# Edits to a nanobody directed at a putative Bacteroidota endonuclease

Target, a putative endonuclease from Bacteroidota (possibly one domain of it): MIYSVYILYSDTSDRYYIGHTGNVEKRLYEHNNPEVQTKYTSKYLPWRIVAHIEVSQDRGEAMKLERFIKQQKSRNFIESLIANQKDIEFIEKLMSSALSKSQ

Starting nanobody (VHH): EVQLVESGGGLVQAGGSLRLSCAASGSISSIYVMGWYRQAPGKQRVVVASIFSKGSTYYSNSVKGRFTISRDNAKNTVYLQMNSLKPEDTAVYYCWLRRTVSNEYWGQGTQVTVSS

The predicted pose of the binder on its target:
């Protein structure tokens, strides 16, 4: 099972949501289904997936990357990640930074 | 389905300028981000610039201050103004857009060649 970090975008609220999962398709369905989600996430429907980064079989590494992205507290950083998500060198450097900060 | 048509590539001397255009047609509602990638010979395709649906922009470090991305929403067209061109800017430039990670489209590419 490969754990991934994903980023969702809500057109109605202009908000990003960052999470990790072992099943991106199921998680996107859950975020968009009010019968499954909590009240606060249902206020910003619909969500669409704008980034998907496969991390590893280690959930802890995906959680570290998610936390690293959130800790930047920067919309510009989120958008740079979205722009570079297919650049292998960028993703490798991103992962190295996220994992080394956890040490 | 979406179709992307690039134009404006060509040969230019170092220090010169070019303006690339990319017109999007078809099912173009709800575009989240549009932009440009480039691929130099023997290199991987890398992002150059992107413009997001709410108007924010991203530039790679190699082009910041020299390139400007913009769009005309009425024409569903994105532009890349490339100034102070250098030989290392020589590449095939690809227009690109995305609605979701599983719903993205690429143009055929346009060659930009910068002679020294």
């Amino acid at each position: 099972m490969i754990y991934s970090v994903y980023i969702l975008y809500s057109d109605t609220s202009d908000r990003y949501y960052i999470g990790h999962t072992g099943n991106v398709e199921k998680r996107l369905y859950e975020h968009n289904n009010p019968e499954v989600q909590t009240k606060y996430t249902s206020k910003y429907l619909p969500w669409r997936i704008v980034a998907h980064i496969e991390v590893s079989q280690d959930r802890g590494e995906a959680m570290k990357l998610e936390r690293f992205i959130k800790q930047q507290k920067s919309r510009n950083f989120i958008e740079s990640l979205i722009a570079n998500q297919k650049d292998i060198e960028f993703i490798e450097k991103l992962m190295s930074s996220a994992l080394s900060k956890s040490q | 389905e979406v179709q992307l048509v690039e134009s404006g590539g060509g040969l230019v001397q170092a220090g010169g300028s070019l303006r690339l255009s990319c017109a999007a047609s078809g099912s173009i509602s709800s575009i989240y981000v549009m932009g440009w990638y480039r691929q130099a010979p023997g290199k991987q395709r890398v992002v150059v610039a992107s413009i997001f649906s709410k108007g924010s922009t991203y530039y790679s470090n190699s082009v910041k201050g020299r390139f400007t991305i913009s769009r005309d929403n009425a024409k569903n067209t994105v532009y890349l103004q490339m100034n102070s061109l250098k030989p290392e800017d020589t590449a095939v430039y690809y227009c690109w857009l995305r609605r979701t990670v599983s719903n993205e489209y690429w143009g055929q590419g346009t060659q930009v060649t910068v002679s020294s």

The site spans the target's strands (Y9, D14, Y16 and R48 to H52) and a helix with its following loop (E79 to K86). The binder's CDR3 runs beside target R48 to H52 and also reaches K86. Binder Y32, in CDR1, touches both strands and helix, while CDR2 and the framework residues Y37 and V47 mainly face the helix.

All structures and binding effects described here are inferred by computation, and none is measured. Numbering is sequential along each chain and follows no antibody scheme. Each candidate is made from the template, the best design so far.

## 1. F52H + V101F

F52H + V101F is far inferior to the starting design by the score. In the template, binder F52 (CDR2) rests against target E79 and I82, while binder V101 (CDR3) pairs its backbone with target I49 and lies along I49 to H52. The candidate cannot be placed reliably on the target. Histidine makes one contact more polar and phenylalanine may crowd the other, so either edit could be responsible.

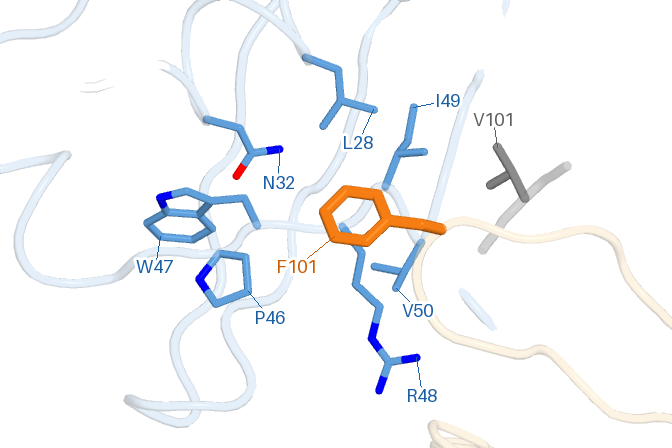
V101F is overlaid on the template's pose near target R48, I49 and V50, with the old side chain gray, the new one orange and target residues blue. In every panel, a dashed line is a polar contact in that particular model; the description keeps to bonds found in a majority of the models.

## 2. I31R + F52Y

With I31R + F52Y, predicted affinity decreases sharply. Binder I31 (CDR1) only grazes target R48, and an arginine there could bring two positive charges together. Tyrosine adds a hydroxyl to the binder ring that meets target E79 and I82. No dependable binding arrangement emerges, and the two effects cannot be separated.

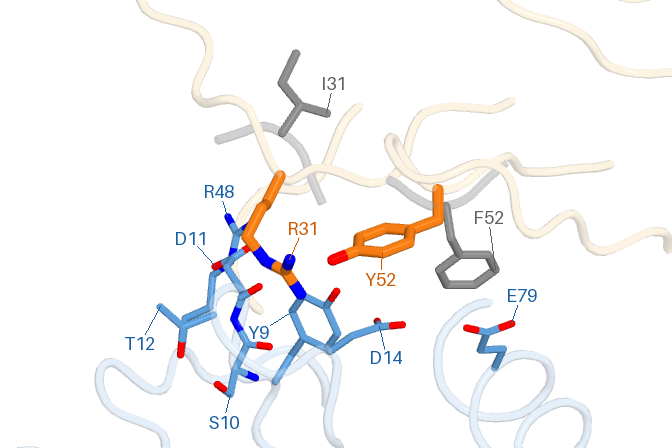
I31R + F52Y is superimposed on the template's pose, with target Y9, D11, D14, R48 and E79.

## 3. R99K + E104D

R99K + E104D is far superior by the score and becomes the template. Both CDR3 edits keep their charge on a smaller side chain. Binder K99 retains the backbone hydrogen bond to target R48, and binder D104 retains the salt bridge to target K86, which now also contacts Y37 of the binder's framework. The shorter aspartate may hold that lysine in a better position, but neither edit can be credited alone.

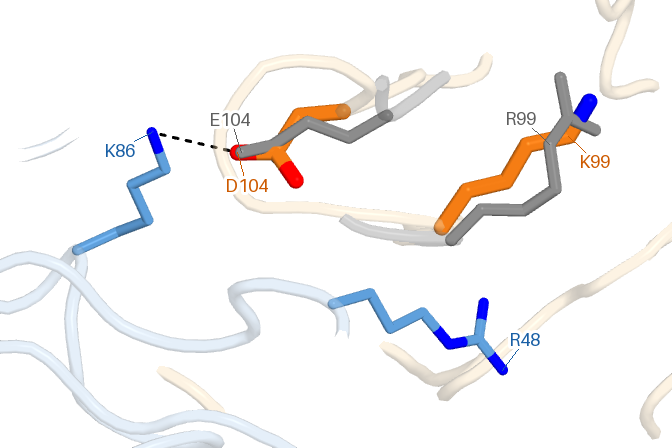
R99K + E104D is shown with target R48 and K86.

## 4. S53K

Predicted affinity decreases with S53K. Binder S53 (CDR2) makes only marginal contact with target Y9. The lysine forms a salt bridge with target D11 but also comes close to target R48. Repulsion from that arginine may outweigh the new pairing, which suggests that an added charge has to suit all of its neighbours.

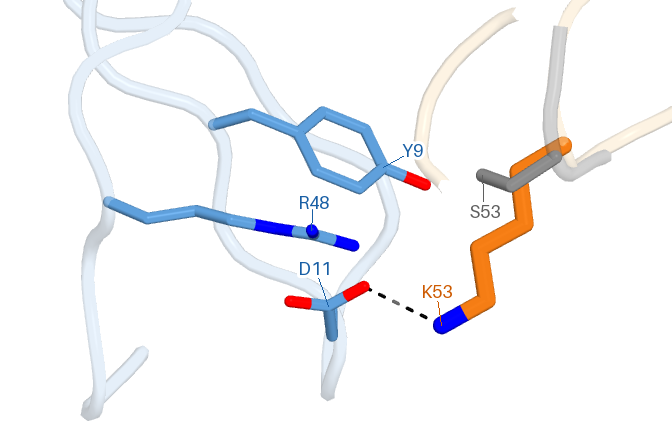
S53K appears beside target Y9, D11 and R48.

## 5. S50Y + K54H

The candidate S50Y + K54H is far inferior by the score. In the template's CDR2, S50 just reaches target A83 and K54 lies against target D14. Tyrosine adds considerable bulk, and histidine gives up most of the positive charge beside an acidic residue. Either could disturb the fit, though the modelled complex is too uncertain to show how.

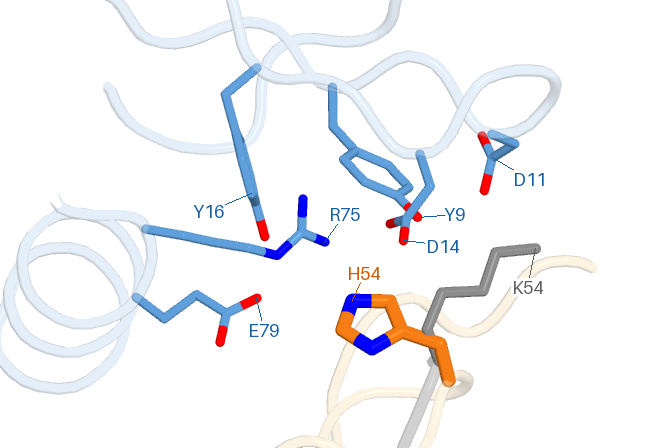
K54H is laid onto the template's pose near target D11, D14 and Y16.

## 6. S50V

S50V causes a large decrease in predicted affinity. The valine has no stable target contact in place of the serine's light touch on target A83, and the binder shifts. Binder Y32 loses target I82, binder K54 loses target D14, and binder S56 loses its hydrogen bond to target E79. A branched, nonpolar side chain apparently fits poorly here, even though the serine itself makes little contact.

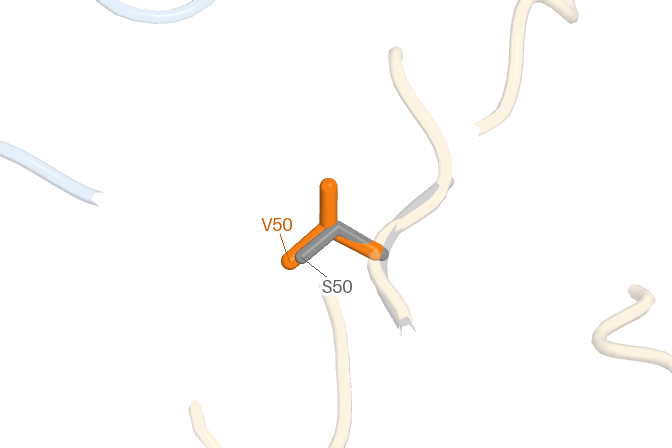
S50V is shown with the template laid onto the candidate's pose, where no target residue is near enough to draw.

## 7. S50E

By the score, S50E is far inferior to the template. It puts a longer, charged side chain where the binder's serine skims target A83, and no credible placement of the binder results. The glutamate may lack room against the helix, or its charge may be costly to bury there.

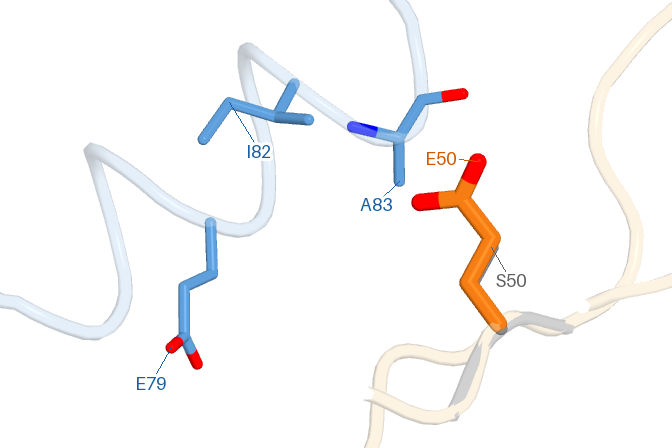
S50E is overlaid on the template's pose beside target E79, I82 and A83.

## 8. Y32F + K99D

Predicted affinity decreases greatly with Y32F + K99D. Binder Y32 sits among target Y9, Y16, V50 and I82 and hydrogen-bonds to Y16, while the backbone of binder K99 bonds to target R48. Phenylalanine removes the tyrosine's hydroxyl, and aspartate reverses a CDR3 charge. The candidate has no reliable pose, so the loss could stem from either edit.

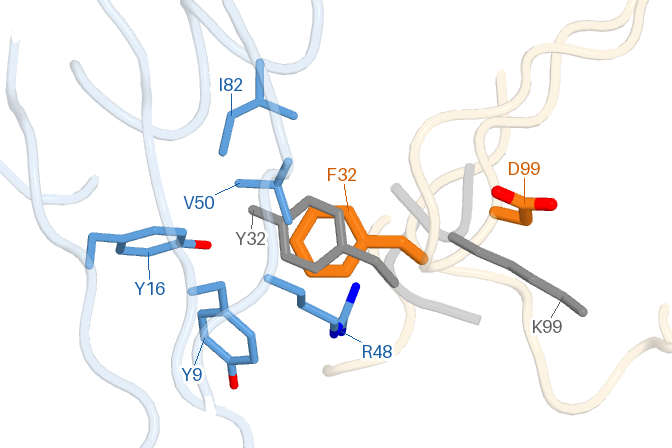
Y32F + K99D is drawn with target Y9, Y16, R48, V50 and I82.

## 9. R98Q

R98Q is superior by the score and joins R99K + E104D in the template. Binder R98 (CDR3) hydrogen-bonds to the backbone of target V50 but holds a positive charge near target K86. Glutamine keeps that bond, removes the like charge and adds a hydrogen bond to target Q85. A neutral polar side chain probably suits the position because it bonds to the target without repelling the lysine.

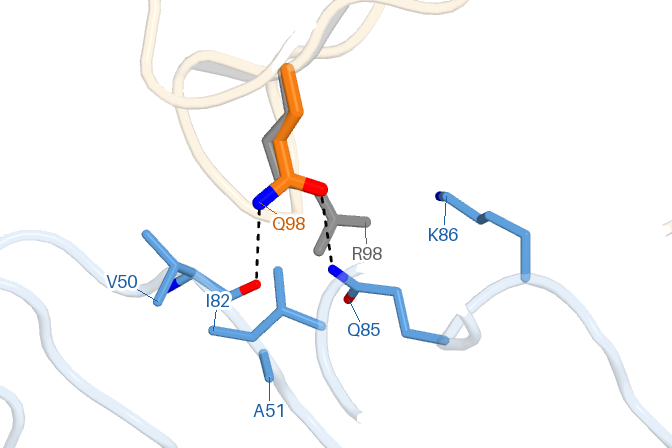
R98Q is shown among target V50, Q85 and K86.

## 10. S50Y + K99F

For S50Y + K99F, predicted affinity decreases steeply from that of the new template. The binder adopts a different pose, in which its Y50 contacts target Y29 and hydrogen-bonds to target N32 instead of lying by A83. Binder F99 has no persistent contact, so the backbone bond to target R48 is gone. The new contacts seem a poor exchange for the original arrangement.

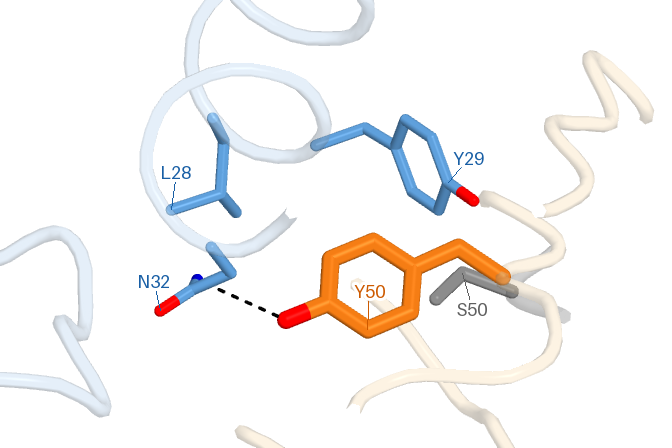
S50Y appears with target L28, Y29 and N32, with the template laid onto the candidate's pose.

## 11. Y32Q + K99M

Y32Q + K99M leaves predicted affinity essentially unchanged and is not carried forward. Binder Q32 still contacts target Y9 and V50 and hydrogen-bonds to Y16, losing target I82 but gaining a bond to R48. Binder M99 keeps the backbone bond to target R48.

Elsewhere, binder Y37, V47 and W96 gain contacts with target D87, N84 and A83 respectively, while binder Q98 loses its bond to target Q85. These changes appear to balance. In this pairing at least, the binder needs neither a ring at 32 nor a charge at 99.

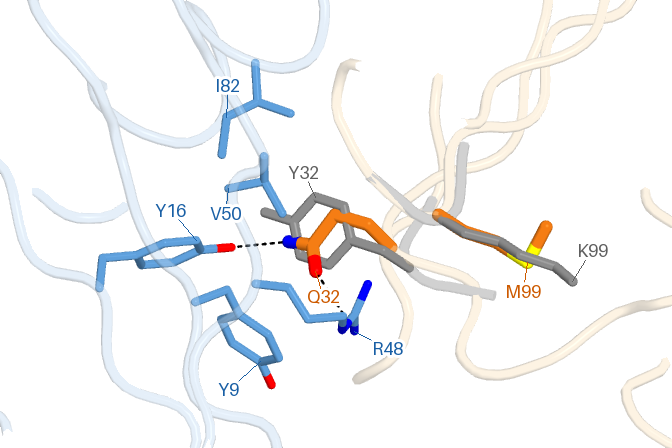
Y32Q + K99M is shown with target Y9, Y16, R48, V50 and I82.

## 12. S56D

S56D is far inferior by the score. Binder S56 (CDR2) hydrogen-bonds to target E79, whereas the candidate has no well-defined position on the target. Aspartate replaces a hydrogen-bond donor with a negative charge facing a glutamate, which probably turns an attraction into a repulsion.

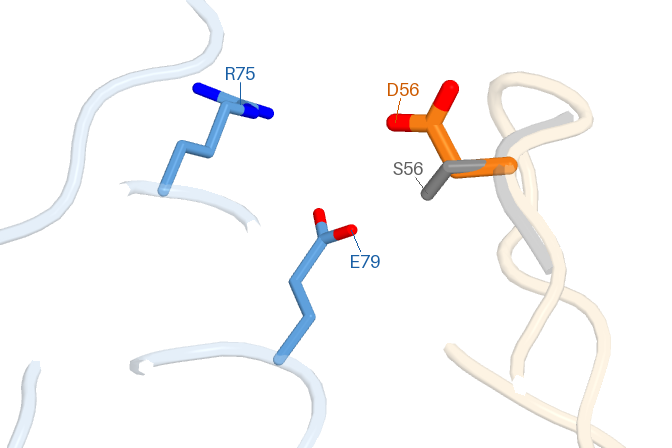
S56D is superimposed on the template's pose near target R75 and E79.

## 13. T100I

T100I brings a large decrease in predicted affinity. Both threonine and isoleucine at this CDR3 position lie against target R48, so the contacts do not explain the result. The smaller, hydroxyl-bearing threonine may simply be a better neighbour for a charged side chain.

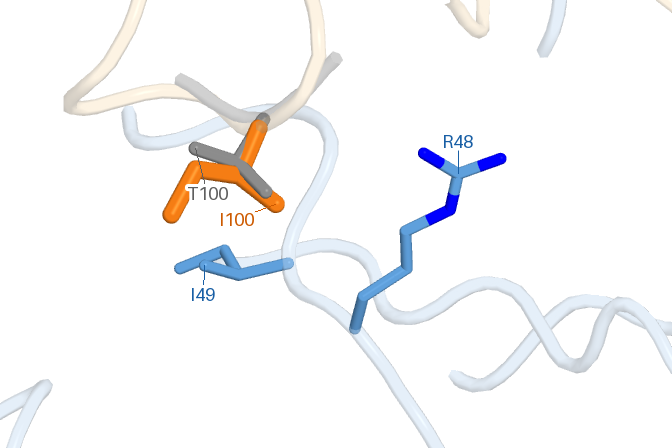
T100I is drawn next to target R48 and I49.

## 14. W96Y

The W96Y candidate is far inferior by the score. Binder W96 (CDR3) presses against target K86, but the tyrosine only brushes target R48 in a different binding pose. The broad tryptophan ring may support the lysine's hydrocarbon chain in a way that the smaller ring cannot.

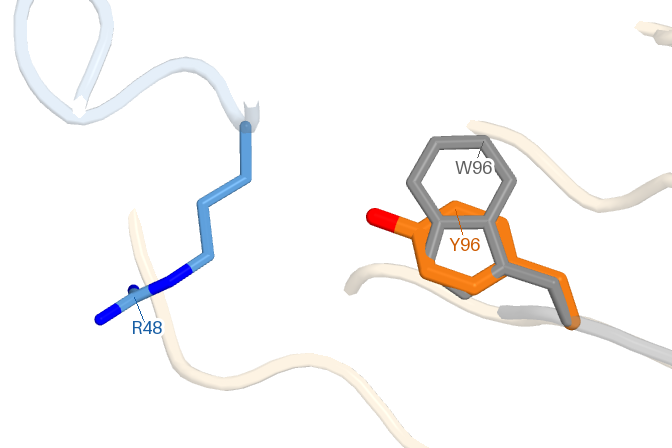
W96Y is shown near target R48, with the template laid onto the candidate's pose.

## 15. V101N

With V101N, predicted affinity decreases strongly. Binder N101 keeps the valine's backbone pairing with target I49 and its contacts with I49, V50, A51 and H52, so no lost contact accounts for the outcome. A plausible cause is that the polar amide gives up water to sit on a largely nonpolar patch, without gaining a hydrogen bond in return.

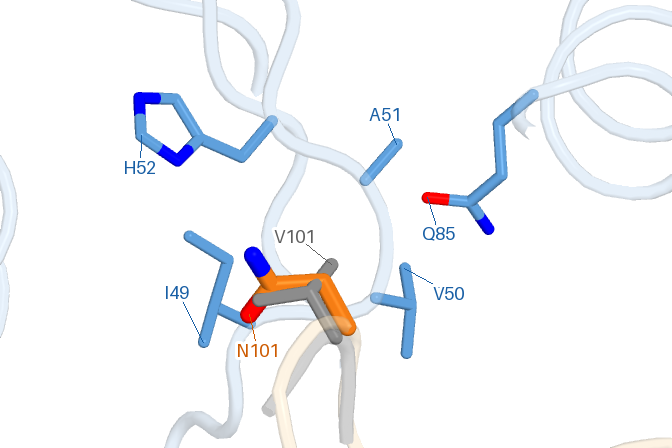
V101N appears alongside target I49 to H52 and Q85.

## 16. K54R + V101W

K54R + V101W is far inferior by the score. Binder R54 stays against target D14 and adds a hydrogen bond to the backbone of target D11. Binder W101 preserves the backbone pairing with target I49 and most of the valine's contacts, but loses target V50. Tryptophan may be too large to sit closely on the strand, although the arginine could also contribute to the loss.

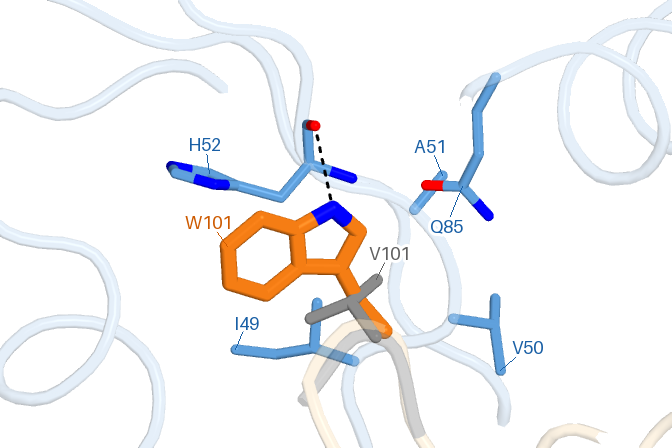
V101W is shown with target I49 to H52 and Q85.

## 17. S30A

S30A is about level with the template by the score and is not retained. This CDR1 position hydrogen-bonds to target R48 through its backbone, and alanine does so just as serine does. The side-chain hydroxyl therefore seems to contribute little.

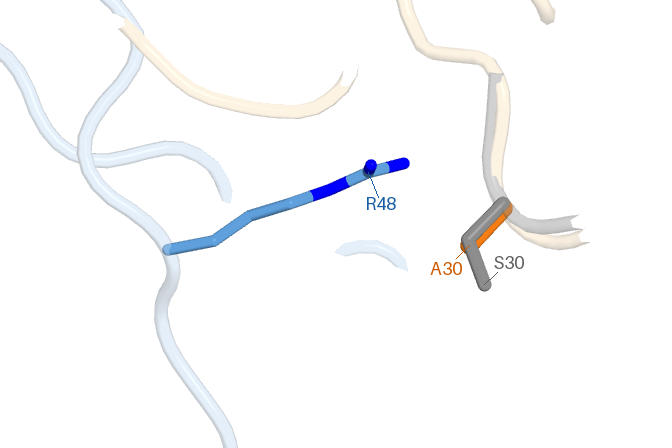
S30A is drawn beside target R48.

## 18. S50I + F52V

Predicted affinity decreases by a wide margin with S50I + F52V. In CDR2, isoleucine adds branched bulk near target A83, and valine removes the ring that covers target E79 and I82. The candidate's placement is too uncertain to assign contacts. Crowding at one position and lost packing at the other are both plausible.

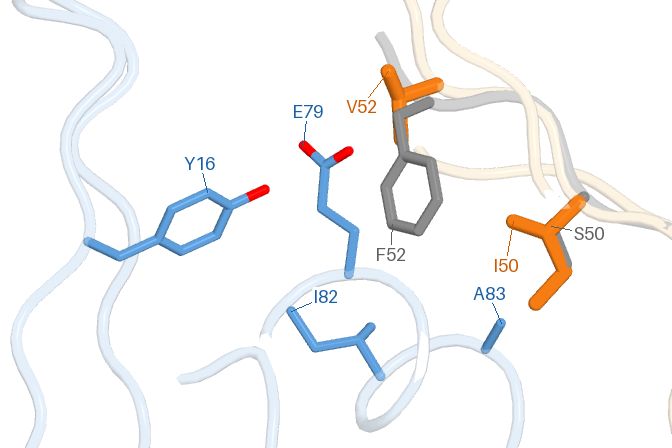
S50I + F52V is overlaid on the template's pose with target Y16, E79, I82 and A83.

## Final design

The best design carries R98Q + R99K + E104D, all in CDR3. It is far superior to the starting design by the score, and its interface is predicted with moderate confidence.

Final sequence: EVQLVESGGGLVQAGGSLRLSCAASGSISSIYVMGWYRQAPGKQRVVVASIFSKGSTYYSNSVKGRFTISRDNAKNTVYLQMNSLKPEDTAVYYCWLQKTVSNDYWGQGTQVTVSS

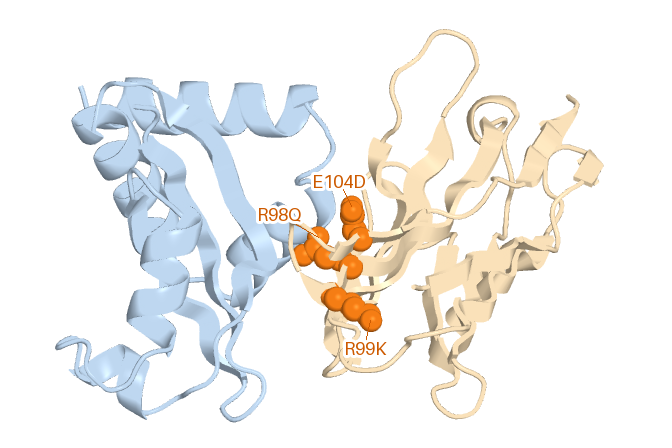
The whole complex shows the target in pale blue, the binder in pale orange and the side chains of R98Q + R99K + E104D as orange spheres.

## What the target wants from a binder

Along the target strand from R48 to H52, the predictions favor hydrogen bonds from the binder's backbone at positions 30, 99 and 101. Side chains still matter there: compact, nonpolar valine is preferred to asparagine at binder 101, and threonine to isoleucine at 100. Both tolerated residues at binder 32, tyrosine and glutamine (tested with K99M), hydrogen-bond to target Y16.

Around target K86, the predictions favor the binder's aromatic Y37, W96 and W106, a salt bridge from position 104 and a neutral glutamine at 98. The preference for binder D104 and K99 is established only for the pair.

Against the target helix, the favored binder keeps F52 and Y58 for packing, a hydrogen-bond donor at 56 for target E79, and a small serine at 50. Every candidate that replaces binder S50 or F52 is far inferior by the score, although F52 is never edited alone. The predictions argue against larger side chains at binder 50 and against like charges near target R48, E79 or K86, even where an edit also adds a salt bridge.